# Designing a minibinder against a bacterial FAS1 domain-containing protein

Target sequence: MAAALPTLPNRATLAKLVTAAKLQATLAGPGPYTLFAPSDEAFTRLPAGALDTLLKPESAPTLATIIKYHVVAGALTADQLKAQITAGGGKATLTTLAGQPLIAGLGPNGNIELTDTAGIKSYVDTADIKETNGVVHLTNGMSVPKLG

Starting binder sequence: MSEREFRRIKRRLERYVREYVESGGRISEERRRIMRELLERLKKALKKHKLAVLRMEFIVYQIIN

In silico complex, binder last:
Amino acid sequence: MAAALPTLPNRATLAKLVTAAKLQATLAGPGPYTLFAPSDEAFTRLPAGALDTLLKPESAPTLATIIKYHVVAGALTADQLKAQITAGGGKATLTTLAGQPLIAGLGPNGNIELTDTAGIKSYVDTADIKETNGVVHLTNGMSVPKLG
Amino acid sequence: MSEREFRRIKRRLERYVREYVESGGRISEERRRIMRELLERLKKALKKHKLAVLRMEFIVYQIIN
């Protein structure tokens, strides 16, 4: 799935961050994995200095935490996520590779809504992109874990 | 900045993030300006706070931009 990121629509920034975090081999592993992939537009809302800071070699562990927060073990389709949301009374707690919960729910339009550790919401706008080792869901916002 | 000032600014920003979340994503231009100002002050914190500041940058900039 890491090698496919540059071929996905508007995911060049995420592909660059995966490389900088040294997670290419991890995401190329057997998994299976589910990746919630923020758009390039989602990253333009951040200050350029913050991205530049994350791309420095000394920030690689911090960046890895951020990227791993967007990855869940298992190949979870949109239908499987919706089933988990229903079973959880309107929310499903996803344990990410960062070891922190990402909350999945249903948004006003019936699409999958992600709630991060700060309560900030983002939405899956294109679901169920199949990879050999899992599933990619395209999102419109970055999810933020606790850092440090 | 002092530890006391850092905590005050961080708590104000956290309150404004909560209000944004509770309103369903509504924020006035006045609040955006205030949050931008507070975030710029927070970025001058001691190095030991750099990760907390970075996280606050990511949260706040997604709100105000």

The target is a bacterial FAS1 domain-containing protein, or possibly one domain of it. The site combines a helical region, including target L46, A50, L54 and T62, with strand residues G119 and I120 and a loop running from G141 to G148. The 65-residue binder meets it mainly through helix 3, with some contact from helix 1.

All structures and outcomes here are predicted by computation, and none is measured in a laboratory. Each step mutates the running best, initially the starting binder, and is compared with it.

## Step 1: R55L and F58W

In binder helix 3, R55 hydrogen-bonds to target T117 and the P145 backbone, while F58 sits among target L46, A50, L54, I66, M142 and V144. What happens with leucine at 55 and tryptophan at 58?

Prediction: The pair ranks far worse, with no reliable placement on the target. Lost hydrogen bonds or an oversized ring could be responsible.

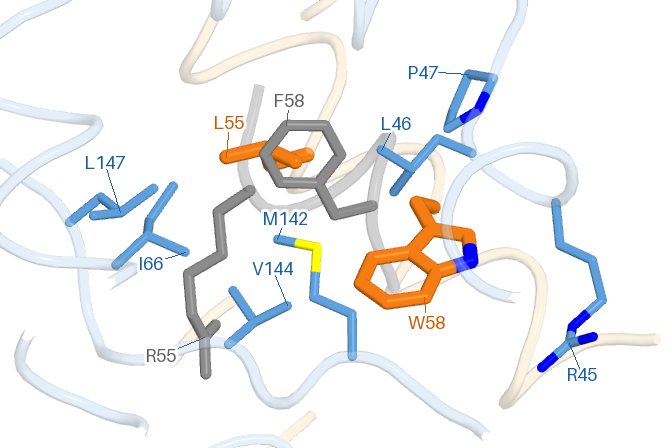
Binder R55L and F58W, with old side chains in gray, new ones in orange, and target residues including L46, M142 and V144 in blue. Throughout, dashed lines are the polar contacts of just the one model drawn; only those that persist from model to model count as bonds in the text.

## Step 2: K50L

Binder K50, in helix 3, has no lasting contact with the target. Does leucine suit this position?

Prediction: It ranks far worse, and the binding arrangement becomes uncertain. The starting contacts do not explain why.

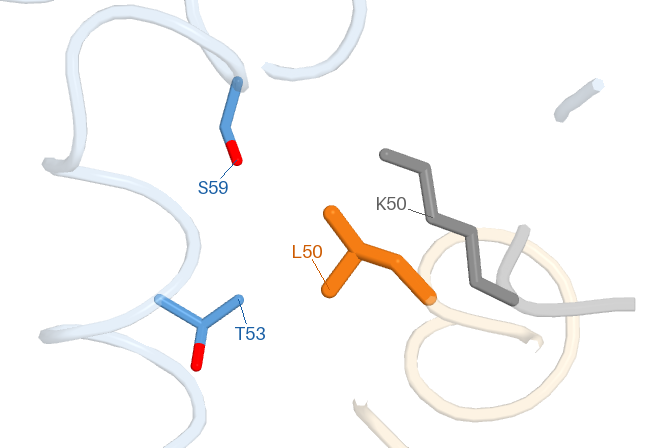
Binder K50L with target T53 and S59.

## Step 3: Y20F and L54F

Binder Y20, in helix 1, rests on target I120. Binder L54, in helix 3, grazes target L54, T62 and L147. What if both become phenylalanine?

Prediction: The design ranks far worse. F20 leaves target I120, while F54 meets target T53 and L54. Binder F58 loses target I66, binder I59 loses target V144, and binder Q62 loses its hydrogen bond to the target M142 backbone. Helix 3 may sit differently, but neither mutation can be singled out.

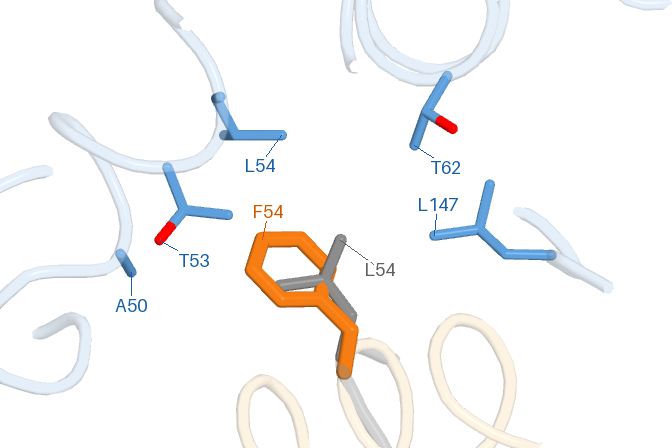
Binder L54F with target A50, T53, L54, T62 and L147.

## Step 4: F58D

Binder F58 occupies the hydrophobic patch around target L46, M142 and V144. How does aspartate fare there?

Prediction: Aspartate ranks far worse and yields no dependable model of the complex. Burying a charge among nonpolar side chains is probably costly.

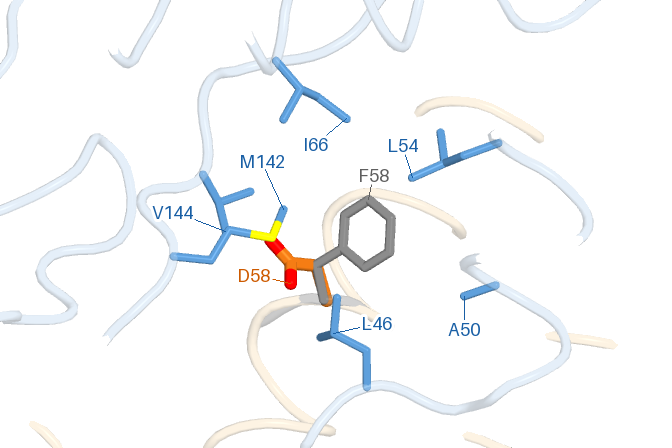
Binder F58D, overlaid on the earlier design's pose, with target L46, I66, M142 and V144.

## Step 5: L51Q and R55N

In helix 3, binder L51 touches target T62, L147 and G148. Binder R55, besides forming its hydrogen bonds, lies along target V144, K146 and L147. Can neutral amides take their places?

Prediction: Together they rank far worse, leaving the binder's position unresolved. Glutamine is less hydrophobic than leucine and asparagine lacks arginine's reach, so either could contribute.

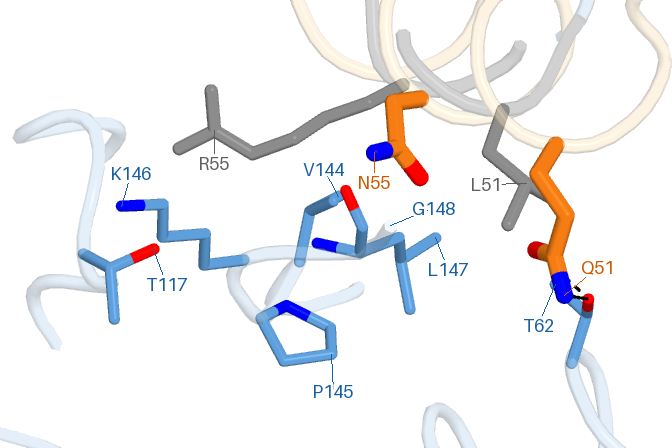
Binder L51Q and R55N with target T62, T117, P145 and L147.

## Step 6: F58E

Glutamate reaches farther than aspartate. Can it replace binder F58 against target L46, M142 and V144?

Prediction: This variant also ranks far worse, without a convincing docked structure. Extra length apparently cannot offset a charge in this patch.

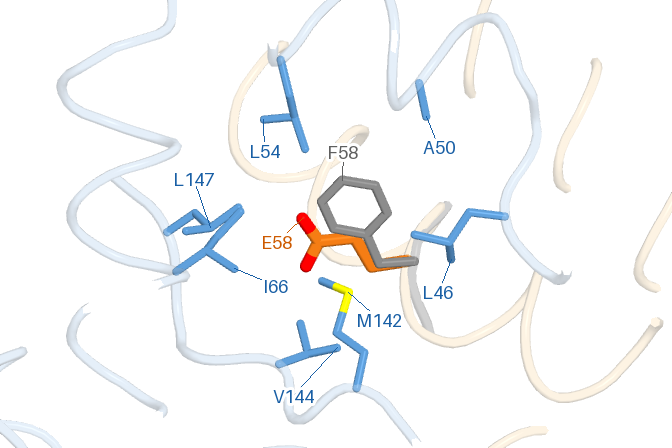
Binder F58E, overlaid on the earlier design's pose, with target L46, I66, M142 and V144.

## Step 7: N65A

Binder N65, in the terminal loop, touches target R45 and hydrogen-bonds to its backbone. What does trimming it to alanine do?

Prediction: The ranking is about the same. A65 still touches R45 without the hydrogen bond, suggesting that the bond is dispensable. The starting binder remains the running best.

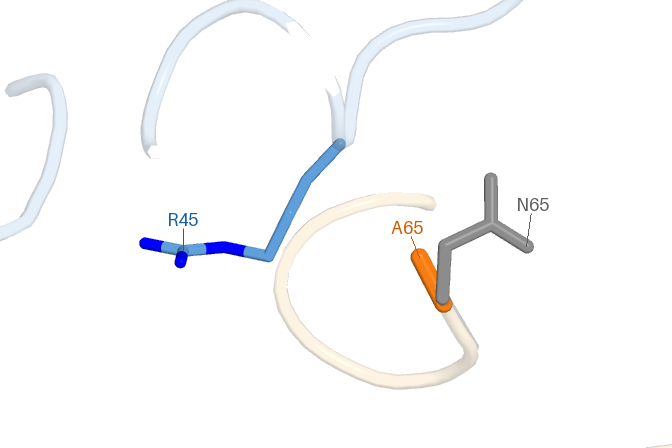
Binder N65A with target R45.

## Step 8: L51Y

Binder L51 lies against target T62, L147 and G148. How does tyrosine compare?

Prediction: It ranks roughly level and is not kept. Y51 touches target S59 and T62 and hydrogen-bonds to S59, while binder L54 gains target A50 and L54. Binder F58, I59 and Q62 suffer the same losses as in step 3, so the changes may cancel.

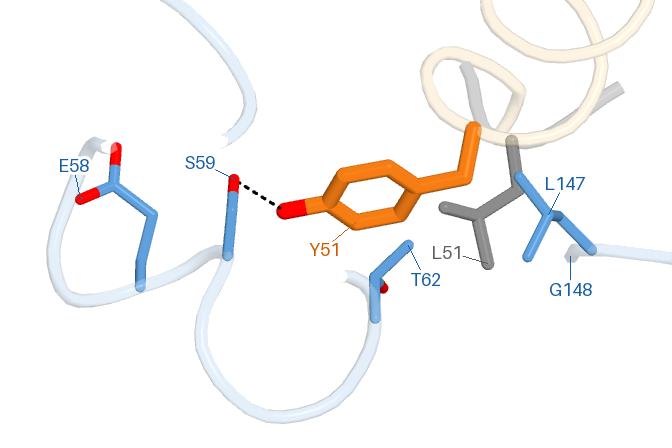
Binder L51Y with target S59, T62, L147 and G148.

## Step 9: E57M

Binder E57, in helix 3, only brushes target P47. What follows from a change to methionine?

Prediction: E57M ranks better and becomes the running best. M57 settles against target P47 and A50, a nonpolar surface that likely suits it better than glutamate. Binder K50 now touches target T53 and hydrogen-bonds to target S59, and binder L54 gains target A50.

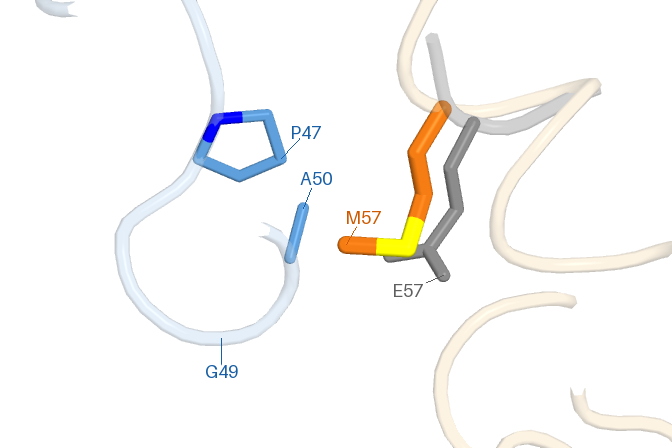
Binder E57M with target P47, G49 and A50.

## Step 10: E29P

Binder E29, in helix 2, makes no persistent target contact. Does proline make a difference?

Prediction: The ranking hardly moves, and E29 stays. Proline also remains off the interface, which may explain the tolerance.

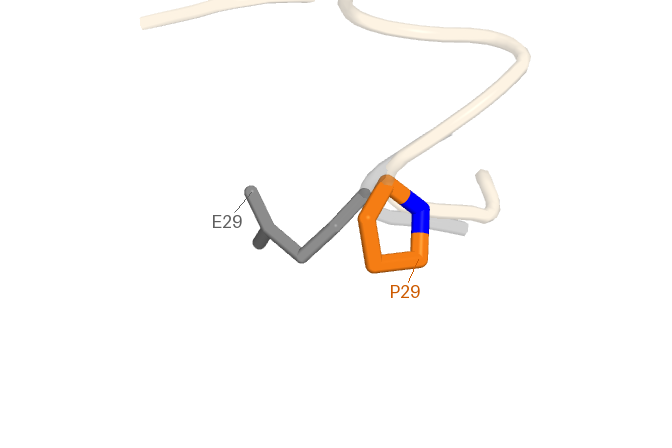
Binder E29P, with no target residue close enough to draw.

## Step 11: L51P

In the running best, binder L51 contacts target T62 and L147. What does proline do here?

Prediction: The variant ranks far worse. P51 touches target L147 and G148 but not T62, and binder Q62 loses both its hydrogen bond and its packing with target M142. In this sequence, proline may alter how helix 3 sits.

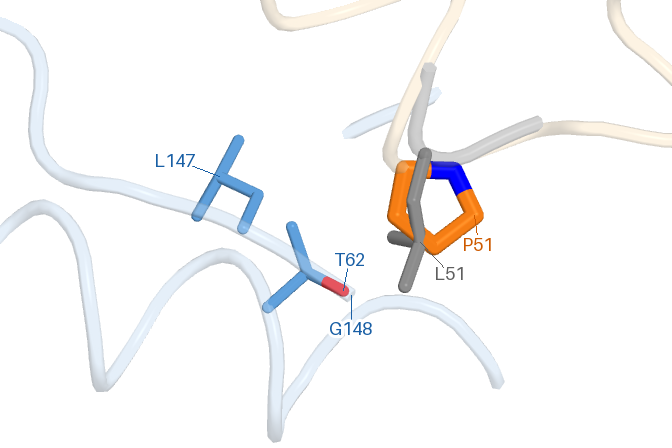
Binder L51P with target T62, L147 and G148.

## Step 12: E30R

Binder E30, in helix 2, has no regular partner on the target. Does reversing its charge matter?

Prediction: The two designs rank about equally, so E30 stays. R30 finds no partner either, suggesting that charge matters little here.

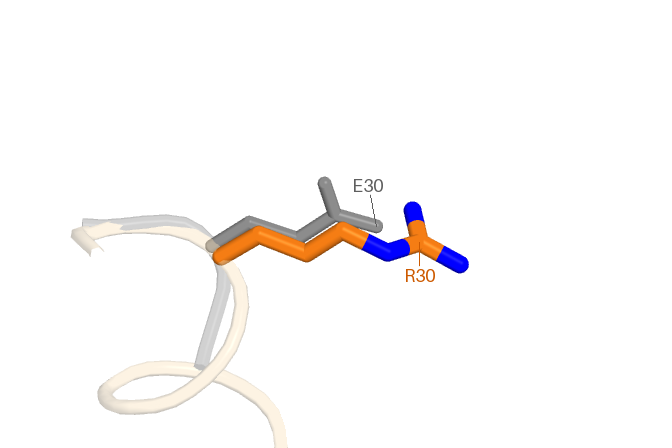
Binder E30R, with no target residue close enough to draw.

## Step 13: F58L

Binder F58 contacts target L46, A50, L54, I66, M142 and V144. How does the smaller, still hydrophobic leucine fare?

Prediction: Leucine ranks better and joins E57M in the running best. It retains only target L46, M142 and V144, so the gain does not come from wider contact. Leucine may fit more comfortably while keeping the patch covered by a nonpolar group.

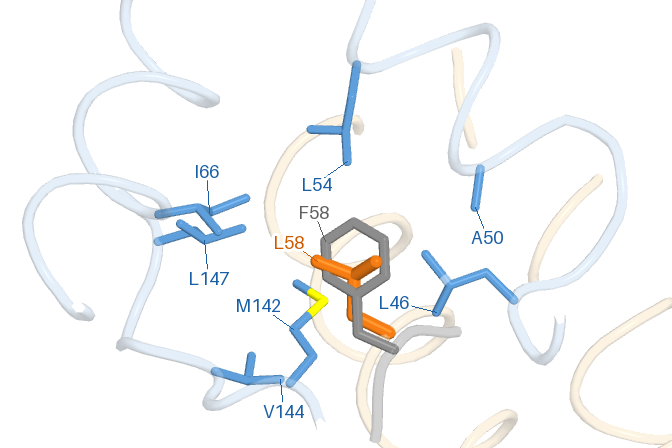
Binder F58L with target L46, A50, L54, I66, M142 and V144.

## Step 14: L51P

Binder L51 still touches target T62 and L147. What does proline do with leucine now at binder position 58?

Prediction: This time it ranks about the same, and is not kept. P51 again meets target L147 and G148. Binder M57 loses target P47, but binder Q62 holds on to target M142. The contrast with step 11 suggests that proline's cost depends on the residue at 58.

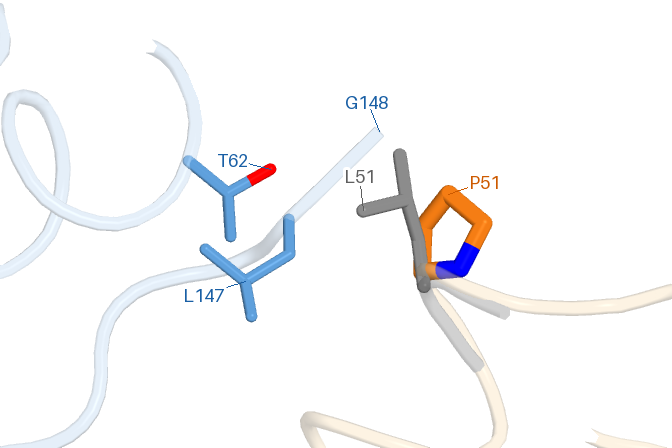
Binder L51P with target T62, L147 and G148.

## Step 15: K50L

Binder K50 now hydrogen-bonds to target S59. How does leucine compare in this setting?

Prediction: It ranks worse. L50 cannot form that side-chain bond and only skims target T53. The lost bond may contribute, but cannot be the whole reason, since K50L also hurts in step 2, where there is no such bond to lose.

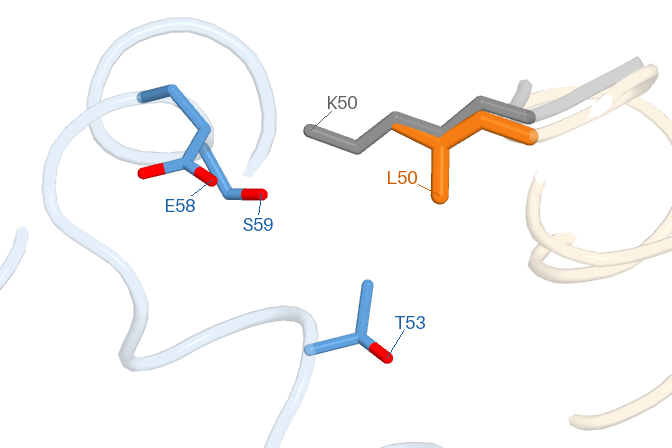
Binder K50L with target T53, E58 and S59.

## Step 16: N65H

Binder N65 rests on target R45 and hydrogen-bonds to its backbone. What changes with histidine?

Prediction: The ranking is essentially unchanged, and N65 stays. H65 preserves both interactions. Together with N65A, this points to a tolerant position.

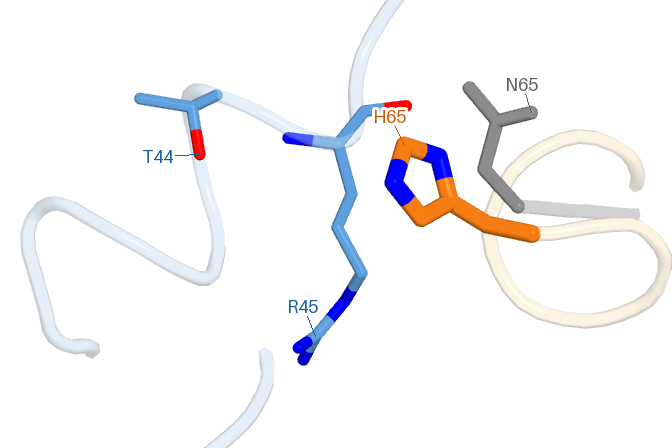
Binder N65H with target T44 and R45.

## Step 17: K44S

Binder K44, in helix 2, has no sustained target contact. What is the effect of serine?

Prediction: K44S ranks on a par with the running best and is not kept. Serine likewise stays clear of the target, so there is probably little to gain or lose.

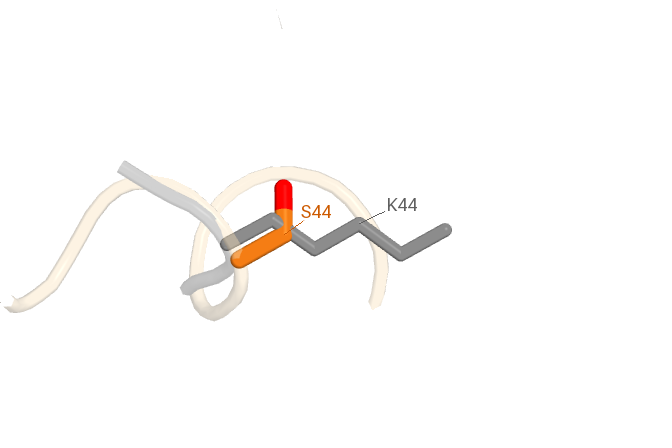
Binder K44S, with no target residue close enough to draw.

## Step 18: E29P and L39I

Neither E29 nor L39, both in binder helix 2, consistently touches the target. What happens with proline at 29 and isoleucine at 39?

Prediction: The pair ranks better and is carried forward. Neither new residue engages the target, and binder M57 loses target P47, so contacts do not explain the gain. An effect on the binder's own fold is possible. E29P alone is neutral in an earlier design, but L39I is never tested alone, so credit stays with the pair.

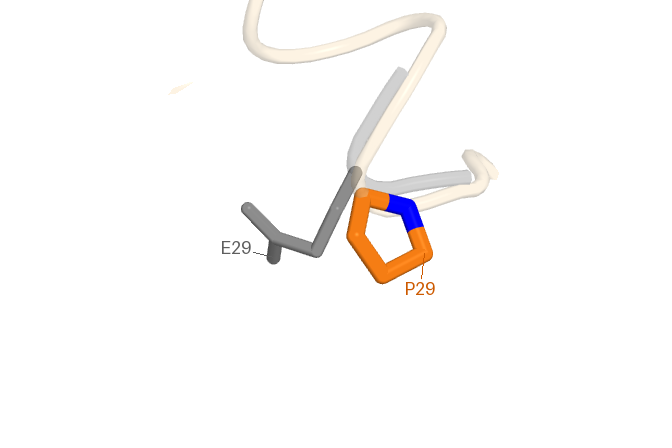
Binder E29P, with no target residue close enough to draw.

## The resulting design: E29P, L39I, E57M and F58L

The overall best carries these four mutations and ranks far better than the starting binder in the predictions.

Final binder sequence: MSEREFRRIKRRLERYVREYVESGGRISPERRRIMRELIERLKKALKKHKLAVLRMMLIVYQIIN

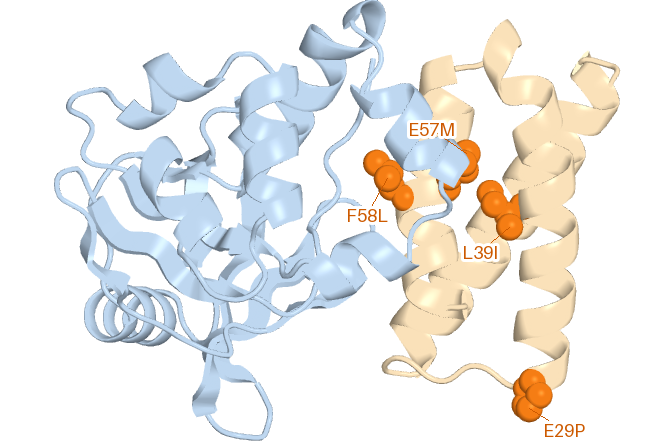
The whole final complex, with the target in pale blue, the binder in pale orange and side chains that differ from the start as orange spheres.

## What this target wants from a binder

The predictions favor a helix with a hydrophobic face. At binder position 58, facing target L46, M142 and V144, they prefer leucine to phenylalanine. At 57, beside target A50, they prefer methionine to glutamate. Binder L51, L54 and Y61 extend this face, while binder Y20, V21, I59 and I63 cover the region around target G119 and I120. Of these, V21, I59, Y61 and I63 are never mutated, so their preferences are unknown.

Around that face, the favored design keeps long polar side chains that form hydrogen bonds: binder K50 to target S59, binder R55 to target T117 and the P145 backbone, and binder Q62 to the target M142 backbone. Support for K50 is direct, whereas R55 is changed only in paired mutations and Q62 not at all. Binder positions 30, 44 and 65 tolerate the substitutions tried.

The predictions argue against acidic residues at binder position 58, leucine at 50, and the pairs R55L with F58W, Y20F with L54F, and L51Q with R55N. Proline at 51 is neutral in one design and very costly in another, so a mutation is best judged alongside the residues it will accompany.